Designing a minibinder against a Mesotoga restriction-modification specificity domain

The target, a type I restriction modification DNA specificity domain-containing protein from unclassified Mesotoga, posed a problem of polar recognition. Its site was mostly loops, rich in serine, asparagine and charged residues, with scattered hydrophobic side chains. A binder had to replace the water around those groups with suitable partners. Every structure and binding effect described here was predicted by computer, and none was measured.

Target sequence: MRITERKLEEIADVIIGINEARGKKTGEFTYHIVNPADLDDSNDFDRLEPVNLETEVGDHNLVHRDDLLIKRVSPNFVTLVTGEVSNVVVSSNMLIIRCHQSVVPVFLAGYLELRGLEALKHYTERGMTMHSVSKKELNEFLIPLPDLKTQEILGELWFLNKQKRDLLSRLSEKESDHIKSIYIRALSEGRGR

Starting binder, 92 residues: GDDEVKKMIEDLENALILVALDDEADEEDYKVFEKIKKELIKKIRNGEFDLKNEKIKSLLKDFLKILASIDSPEAKKLYDELKDAIKDAEDD

Backbone model:
Amino acid sequence: MRITERKLEEIADVIIGINEARGKKTGEFTYHIVNPADLDDSNDFDRLEPVNLETEVGDHNLVHRDDLLIKRVSPNFVTLVTGEVSNVVVSSNMLIIRCHQSVVPVFLAGYLELRGLEALKHYTERGMTMHSVSKKELNEFLIPLPDLKTQEILGELWFLNKQKRDLLSRLSEKESDHIKSIYIRALSEGRGR
Amino acid sequence: GDDEVKKMIEDLENALILVALDDEADEEDYKVFEKIKKELIKKIRNGEFDLKNEKIKSLLKDFLKILASIDSPEAKKLYDELKDAIKDAEDD
């Protein structure tokens, strides 16, 4: 299989989040803001706390379907935006990676999560002082690109595997909550039994 | 309380990242960073946060770890100022 290496800047736009600390928090334009702590696989952006800005955010700086969301400090997780989103932004401690037509977004999401962020972390840690990624460093990072058919296959495998991992994690939590609930009811301290 | 400390740390971290990691930070970005930094340090030194609260301790400890990991003059200076402010407030 032939693999061509490309700089990330050649195949995607890296977009820095908004500086809400500089923007006014009083205003008529309401957005949901994604911070590093909010990253998960749910794509449930409506649950996020709103932020109000005095100036409308341009379309380029809004989160779109097929965008990849990563945190800048200790990046270890990639959220692929899978549905239509409205009025969602990310904080300055986040990056949006928006793929050009030359790369399959779900492939890049999988690559970054499974290997690329680990490799980039090791590159940036050669001085052993930084777990943070700059836009410049990310733009210069070399991405191994197989043909589009292979990208689609690998991307689909990653996406299905990630959905499976999410389901297993939620099941594990529910089982733990179930037994905890049984203990609480059996030991009914607050009910005066 | 601890929600205020968490919010101030988030705002300060966001402001720091812009001045520490991006070539495109402007004079206003630096002013915003310095303003938020001075406000957090002032509130800590004035005893406005309960430093015996384990949640607040954890938030500040985690923030110091992040600062230590960023190789920039702004992060190093903030690390030292924050550590000193916490120590001074605990000694009082």

The binder's first helix lay along target S92 and N93, the following loop and second helix met target R72 and R22, and the third helix touched target V73. Each mutant was built from and compared with the reference, the best design so far. Swaps always refer to the binder.

The mutant combining D22G, E48D and I66F underperformed the starting design in silico. No reliable binding pose emerged. Binder D22 had formed a salt bridge with target R72 and I66 had rested on target V73, while E48 had no steady contact. Losing the salt bridge was a plausible cause, though the bulkier phenylalanine could also have interfered.

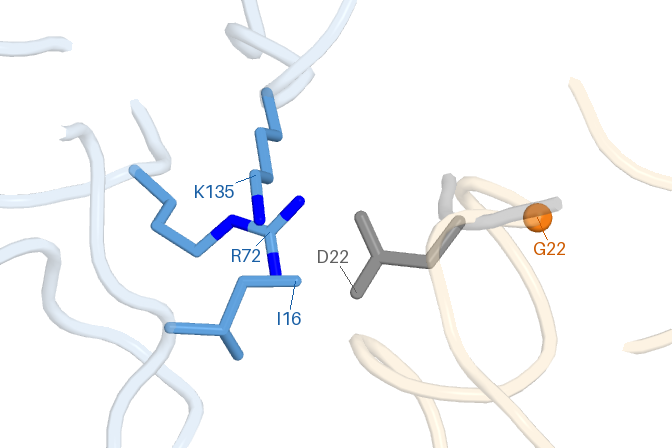
D22G beside target I16, R72 and K135, with the old side chain gray, the new one orange and target residues blue. These views use one predicted model apiece and draw its polar contacts as dashes; the text goes by what most predictions agree on, which may be fewer bonds.

D22E alone outperformed in silico and became the reference. The glutamate kept the salt bridge to target R72 and the contact with I16, while adding packing against R72 and a hydrogen bond to the K135 backbone. In this background, the extra methylene probably placed the same charge more comfortably.

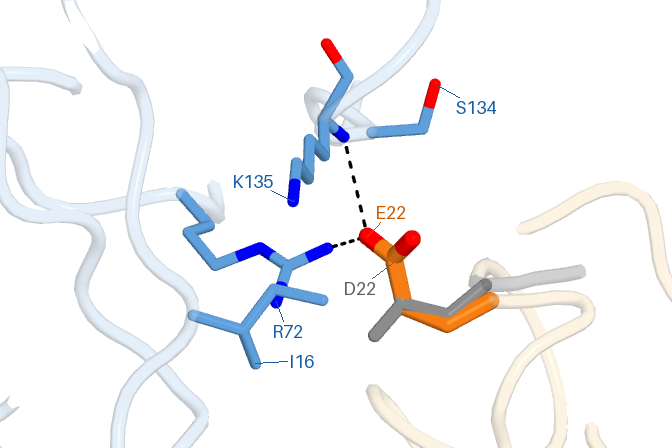
D22E with target I16, R72, S134 and K135.

Pairing L18I with L21R gave a mutant that underperformed badly in silico. These first-helix leucines had covered target N19 and S92, and S132 and S134, respectively, and without them the complex could not be modelled with confidence. Branching near the backbone at 18 or a positive charge near target R72 might have been responsible.

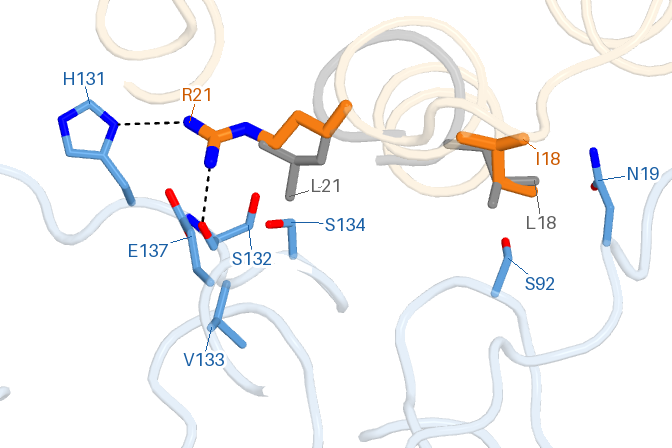
L21R and L18I near target N19, S92, S132 and S134.

L21T with I66Y roughly matched the reference and was not kept. The threonine gave up packing on target S132 but hydrogen-bonded to R72, and the tyrosine stayed on target V73 while hydrogen-bonding to N93. New polar contacts may simply have offset lost packing.

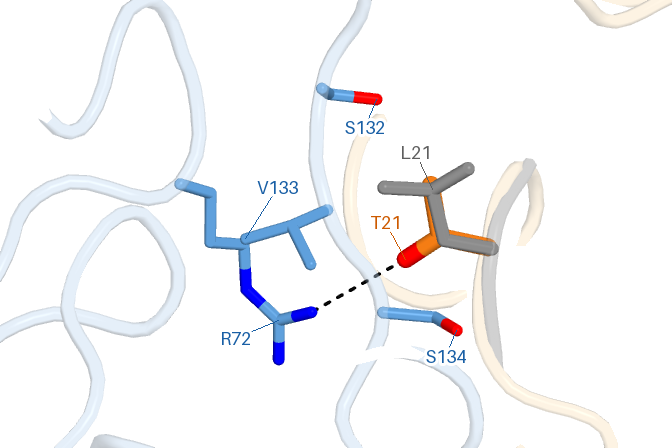
L21T with target R72, S132, V133 and S134.

The K7M and D29Q mutant underperformed by a wide margin in silico, and its placement was uncertain. Binder K7 had made no steady contact, whereas D29, in the second helix, had hydrogen-bonded to target N19 and paired with R22. Neutral glutamine cannot form that salt bridge, which made it the likelier culprit.

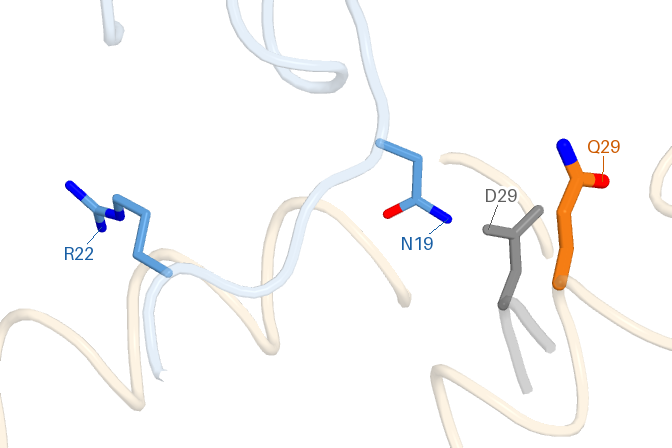
D29Q beside target N19 and R22.

Heavy underperformance in silico also followed L21S with S69T. No dependable pose was found. Serine offered little of the leucine's surface to target S132 and S134, and threonine added a branch where the third helix met target M130. Either could have spoiled the fit.

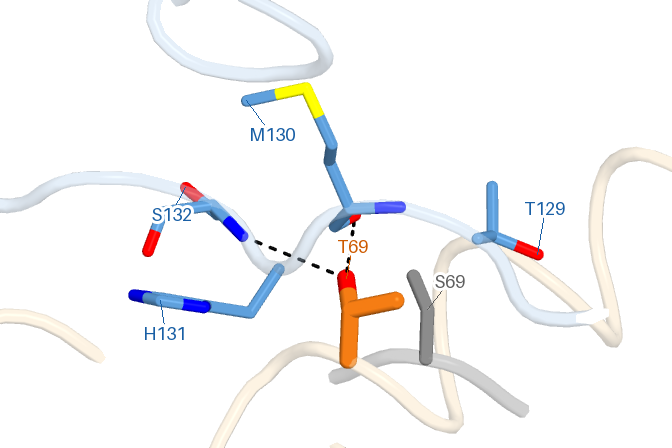
S69T with target T129, M130, H131 and S132.

Together, N14S, I17T and S69A outperformed the reference in silico and replaced it. Binder S14 exchanged a hydrogen bond to target N35 for one to E20 and kept its backbone bond to S92. T17 left target R72 and V73 to pack on N93 and hydrogen-bond to the S92 backbone. A69 stayed on target M130 and added a backbone bond to S132. Binder L21 and I70 also gained packing, on target R72 and V73 respectively. Small side chains may have let the helices settle closer, but no single swap could be credited.

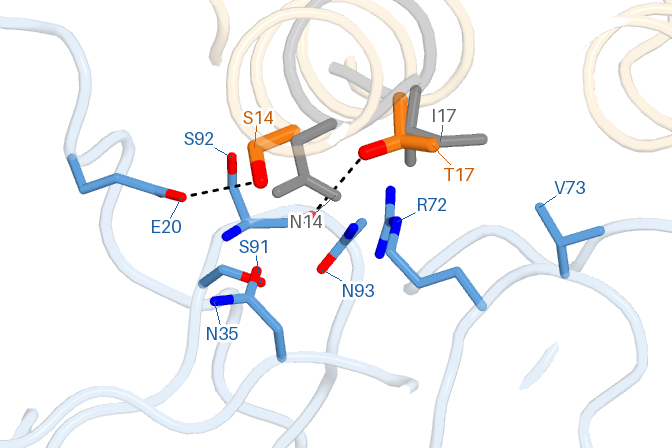
N14S and I17T among target E20, N35, R72, V73, S92 and N93.

E28K made no appreciable difference in silico and was dropped. The lysine still lay against target R22 despite their like charges, suggesting that this second-helix position contributed mainly through its aliphatic stem.

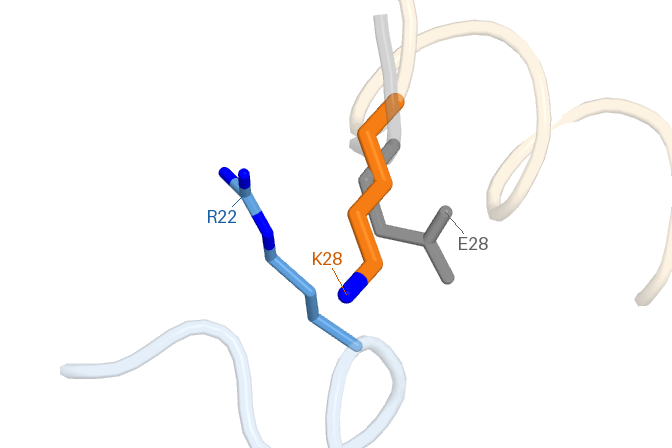
E28K beside target R22.

With T17Q and E22M, the mutant severely underperformed in silico. The prediction settled on no convincing pose. Methionine removed the charge that paired with target R72, and glutamine replaced the short hydroxyl side chain that had reached the target S92 backbone, so both swaps were suspect.

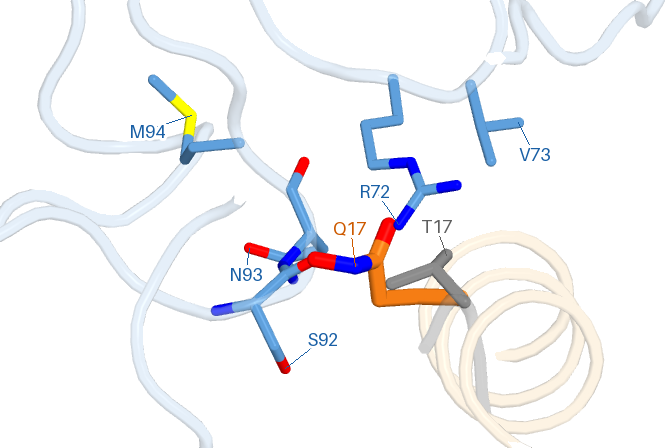
T17Q with target R72, V73, S92 and N93.

L21F plus I70Q underperformed sharply in silico. The phenylalanine spread over target R72, S132, V133 and S134, but the glutamine lost the isoleucine's hold on target V73. The pose shifted, and binder E13 came away from target N93. The ring may have displaced the first helix, or the third may have lost a hydrophobic support.

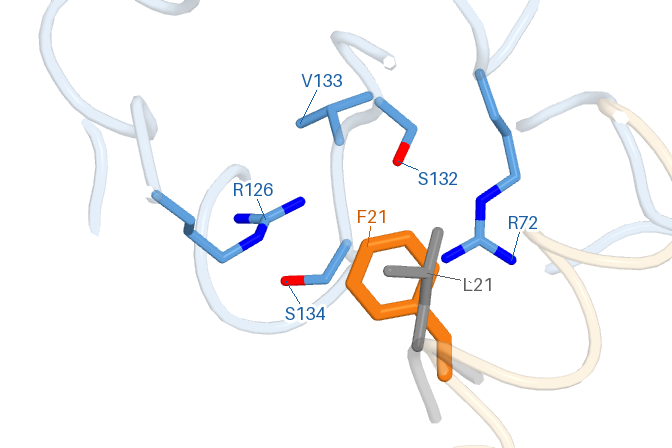
L21F with target R72, R126, S132, V133 and S134.

A15E by itself was enough to make the design underperform drastically in silico. The first-helix alanine had only grazed target N19 and S92, yet the mutant had no trustworthy pose. That lightly touched position probably had no room for a long, charged side chain.

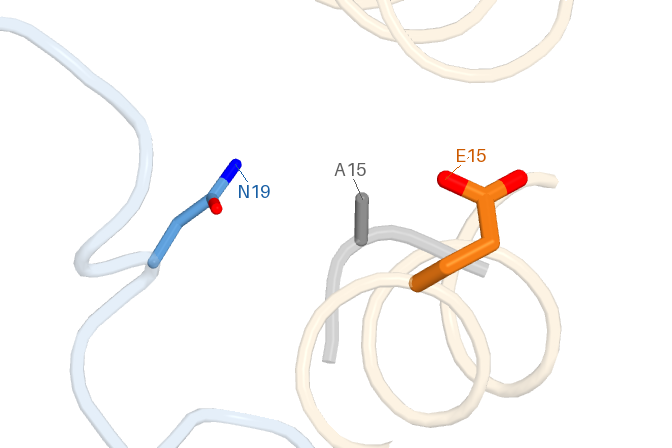
A15E laid onto the earlier design's pose, beside target N19.

The mutant carrying L18V, E22A and A69K greatly underperformed in silico. Its binding mode was unresolved. The swaps shortened the side chain on target N19, removed the acid facing target R72 and put a long cation against target M130, and their effects could not be separated.

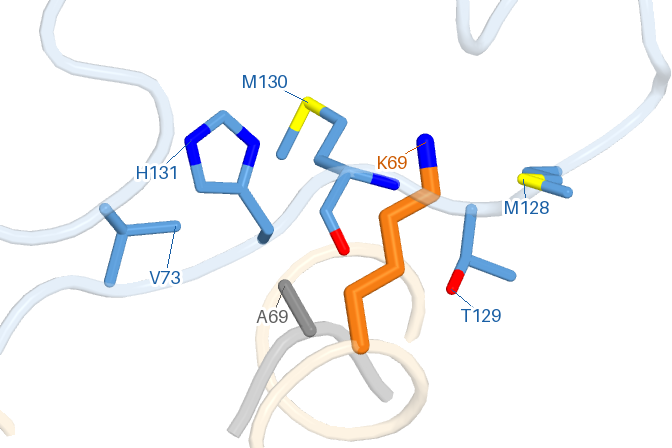
A69K laid onto the earlier design's pose, near target V73, T129, M130 and H131.

E13V with E22R likewise underperformed markedly in silico, leaving no credible pose. Valine could not reproduce binder E13's hydrogen bond to target N93. Arginine put a positive charge by target R72 and K135, where repulsion probably replaced attraction.

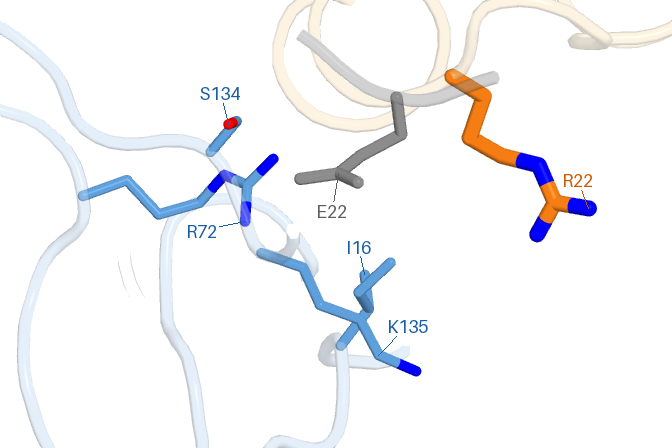
E22R laid onto the earlier design's pose, with target I16, R72, S134 and K135.

The D11E and A68L mutant outperformed in silico and was carried forward as the reference. Like the aspartate, binder E11 paired with target K24 while sitting near the acidic E20. A68 had brushed target T129, but L68 made no steady contact. Elsewhere, binder S14 gained hydrogen bonds to target S92, and E13 lost its bond to target N93. The swapped residues' own contacts did not explain the gain, although glutamate's greater helix propensity might have helped.

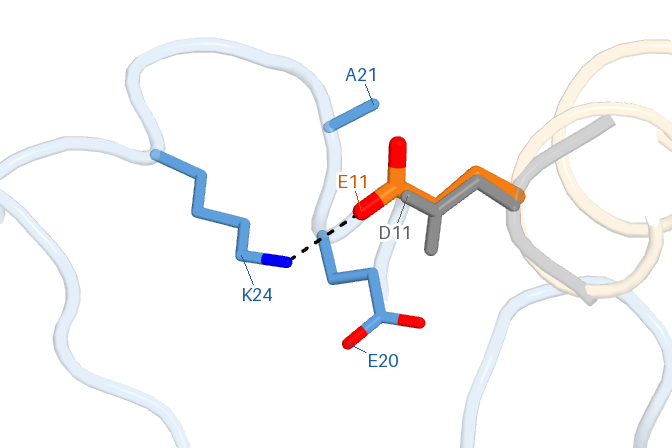
D11E with target E20, A21 and K24.

Reverting with E22D left performance in silico about level, so the glutamate stayed. Aspartate packed less widely but kept the salt bridge to target R72 and now also reached the K135 backbone. In this background, charge appeared to matter more than length.

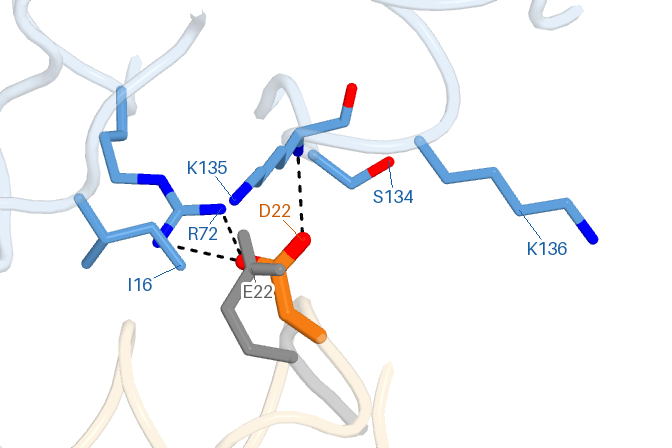
E22D with target I16, R72, S134 and K135.

E11D, E13D and E28Y together underperformed considerably in silico. The binder adopted a different pose, in which D11 lost the salt bridge to target K24, D13 moved from target N93 to H131 and S132, and Y28 lay across target N19, A21 and R22. Aspartate at 11 had served in earlier references, so the other swaps, or the combination, seemed likelier causes.

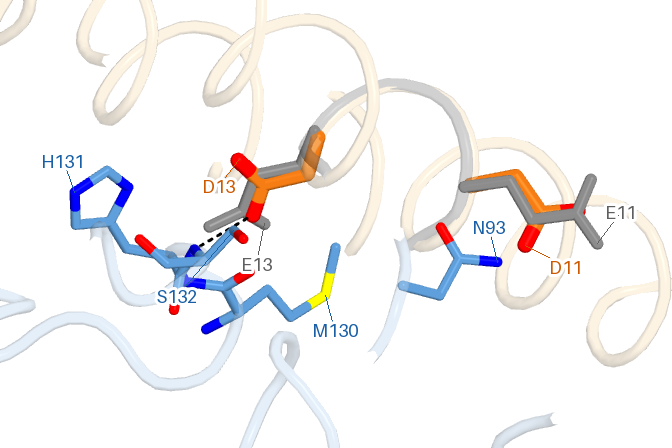
E13D and E11D, with the old binder laid onto the new pose, near target N93, M130, H131 and S132.

The combination of S14Q, T17W and E22D fell far short, strongly underperforming in silico. Binder Q14 hydrogen-bonded to target E20 and W17 covered target R72, V73, S92, N93 and S132, but the hydroxyl bonds to S92 disappeared. Binder E13, L21 and D29 also lost contacts. D22 kept its salt bridge and had been neutral alone, which pointed to the added bulk at 14 and 17.

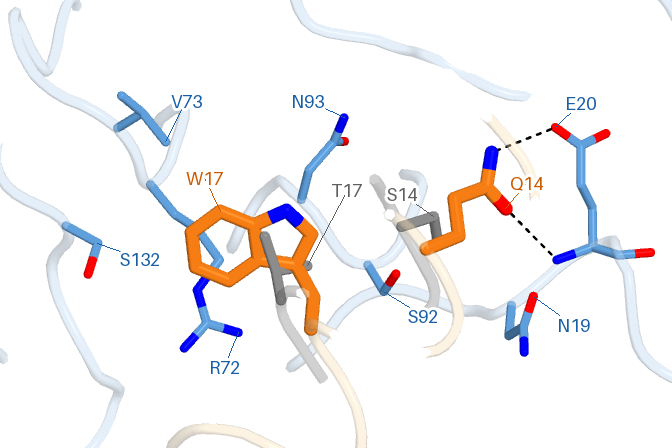
S14Q and T17W among target N19, E20, R72, V73, S92, N93 and S132.

The best design overall carried D11E, N14S, I17T, D22E, A68L and S69A. It far outperformed the start in silico, with a confidently predicted interface.

Final binder: GDDEVKKMIEELESALTLVALEDEADEEDYKVFEKIKKELIKKIRNGEFDLKNEKIKSLLKDFLKILLAIDSPEAKKLYDELKDAIKDAEDD

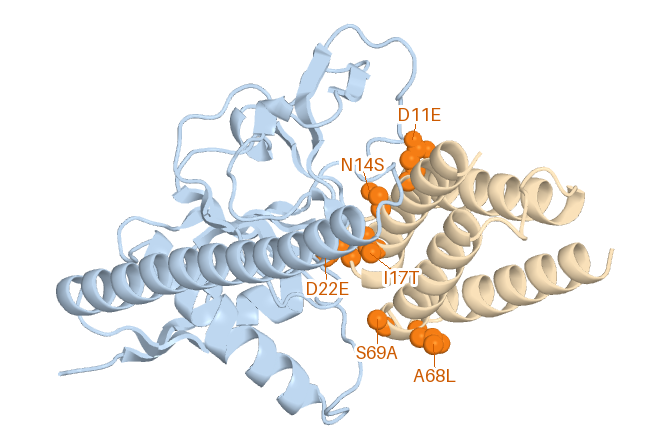
The final complex, with the target pale blue, the binder pale orange and side chains that differ from the start as orange spheres.

For this target, the predictions favored an acid of either length at binder position 22 facing target R72, with aspartate at 29 for target N19 and R22 and glutamate at 11 near target K24. Along target S92 and N93, they favored small hydroxyl side chains at binder 14 and 17, glutamate at 13 and alanine at 15. The preferred nonpolar contacts came from binder leucines at 18 and 21, isoleucines at 66 and 70 on target V73, and alanine at 69 on target M130. Lysine at 28 was tolerated, as was threonine at 21 paired with tyrosine at 66.

The predictions argued against glutamate at binder position 15 and, less certainly because the swaps came in groups, against removing the acids at 22 or 29 or adding bulk at 14, 17, 21 or 69. Large side chains that touched more of the target did not rescue predicted binding when the existing polar contacts were disturbed.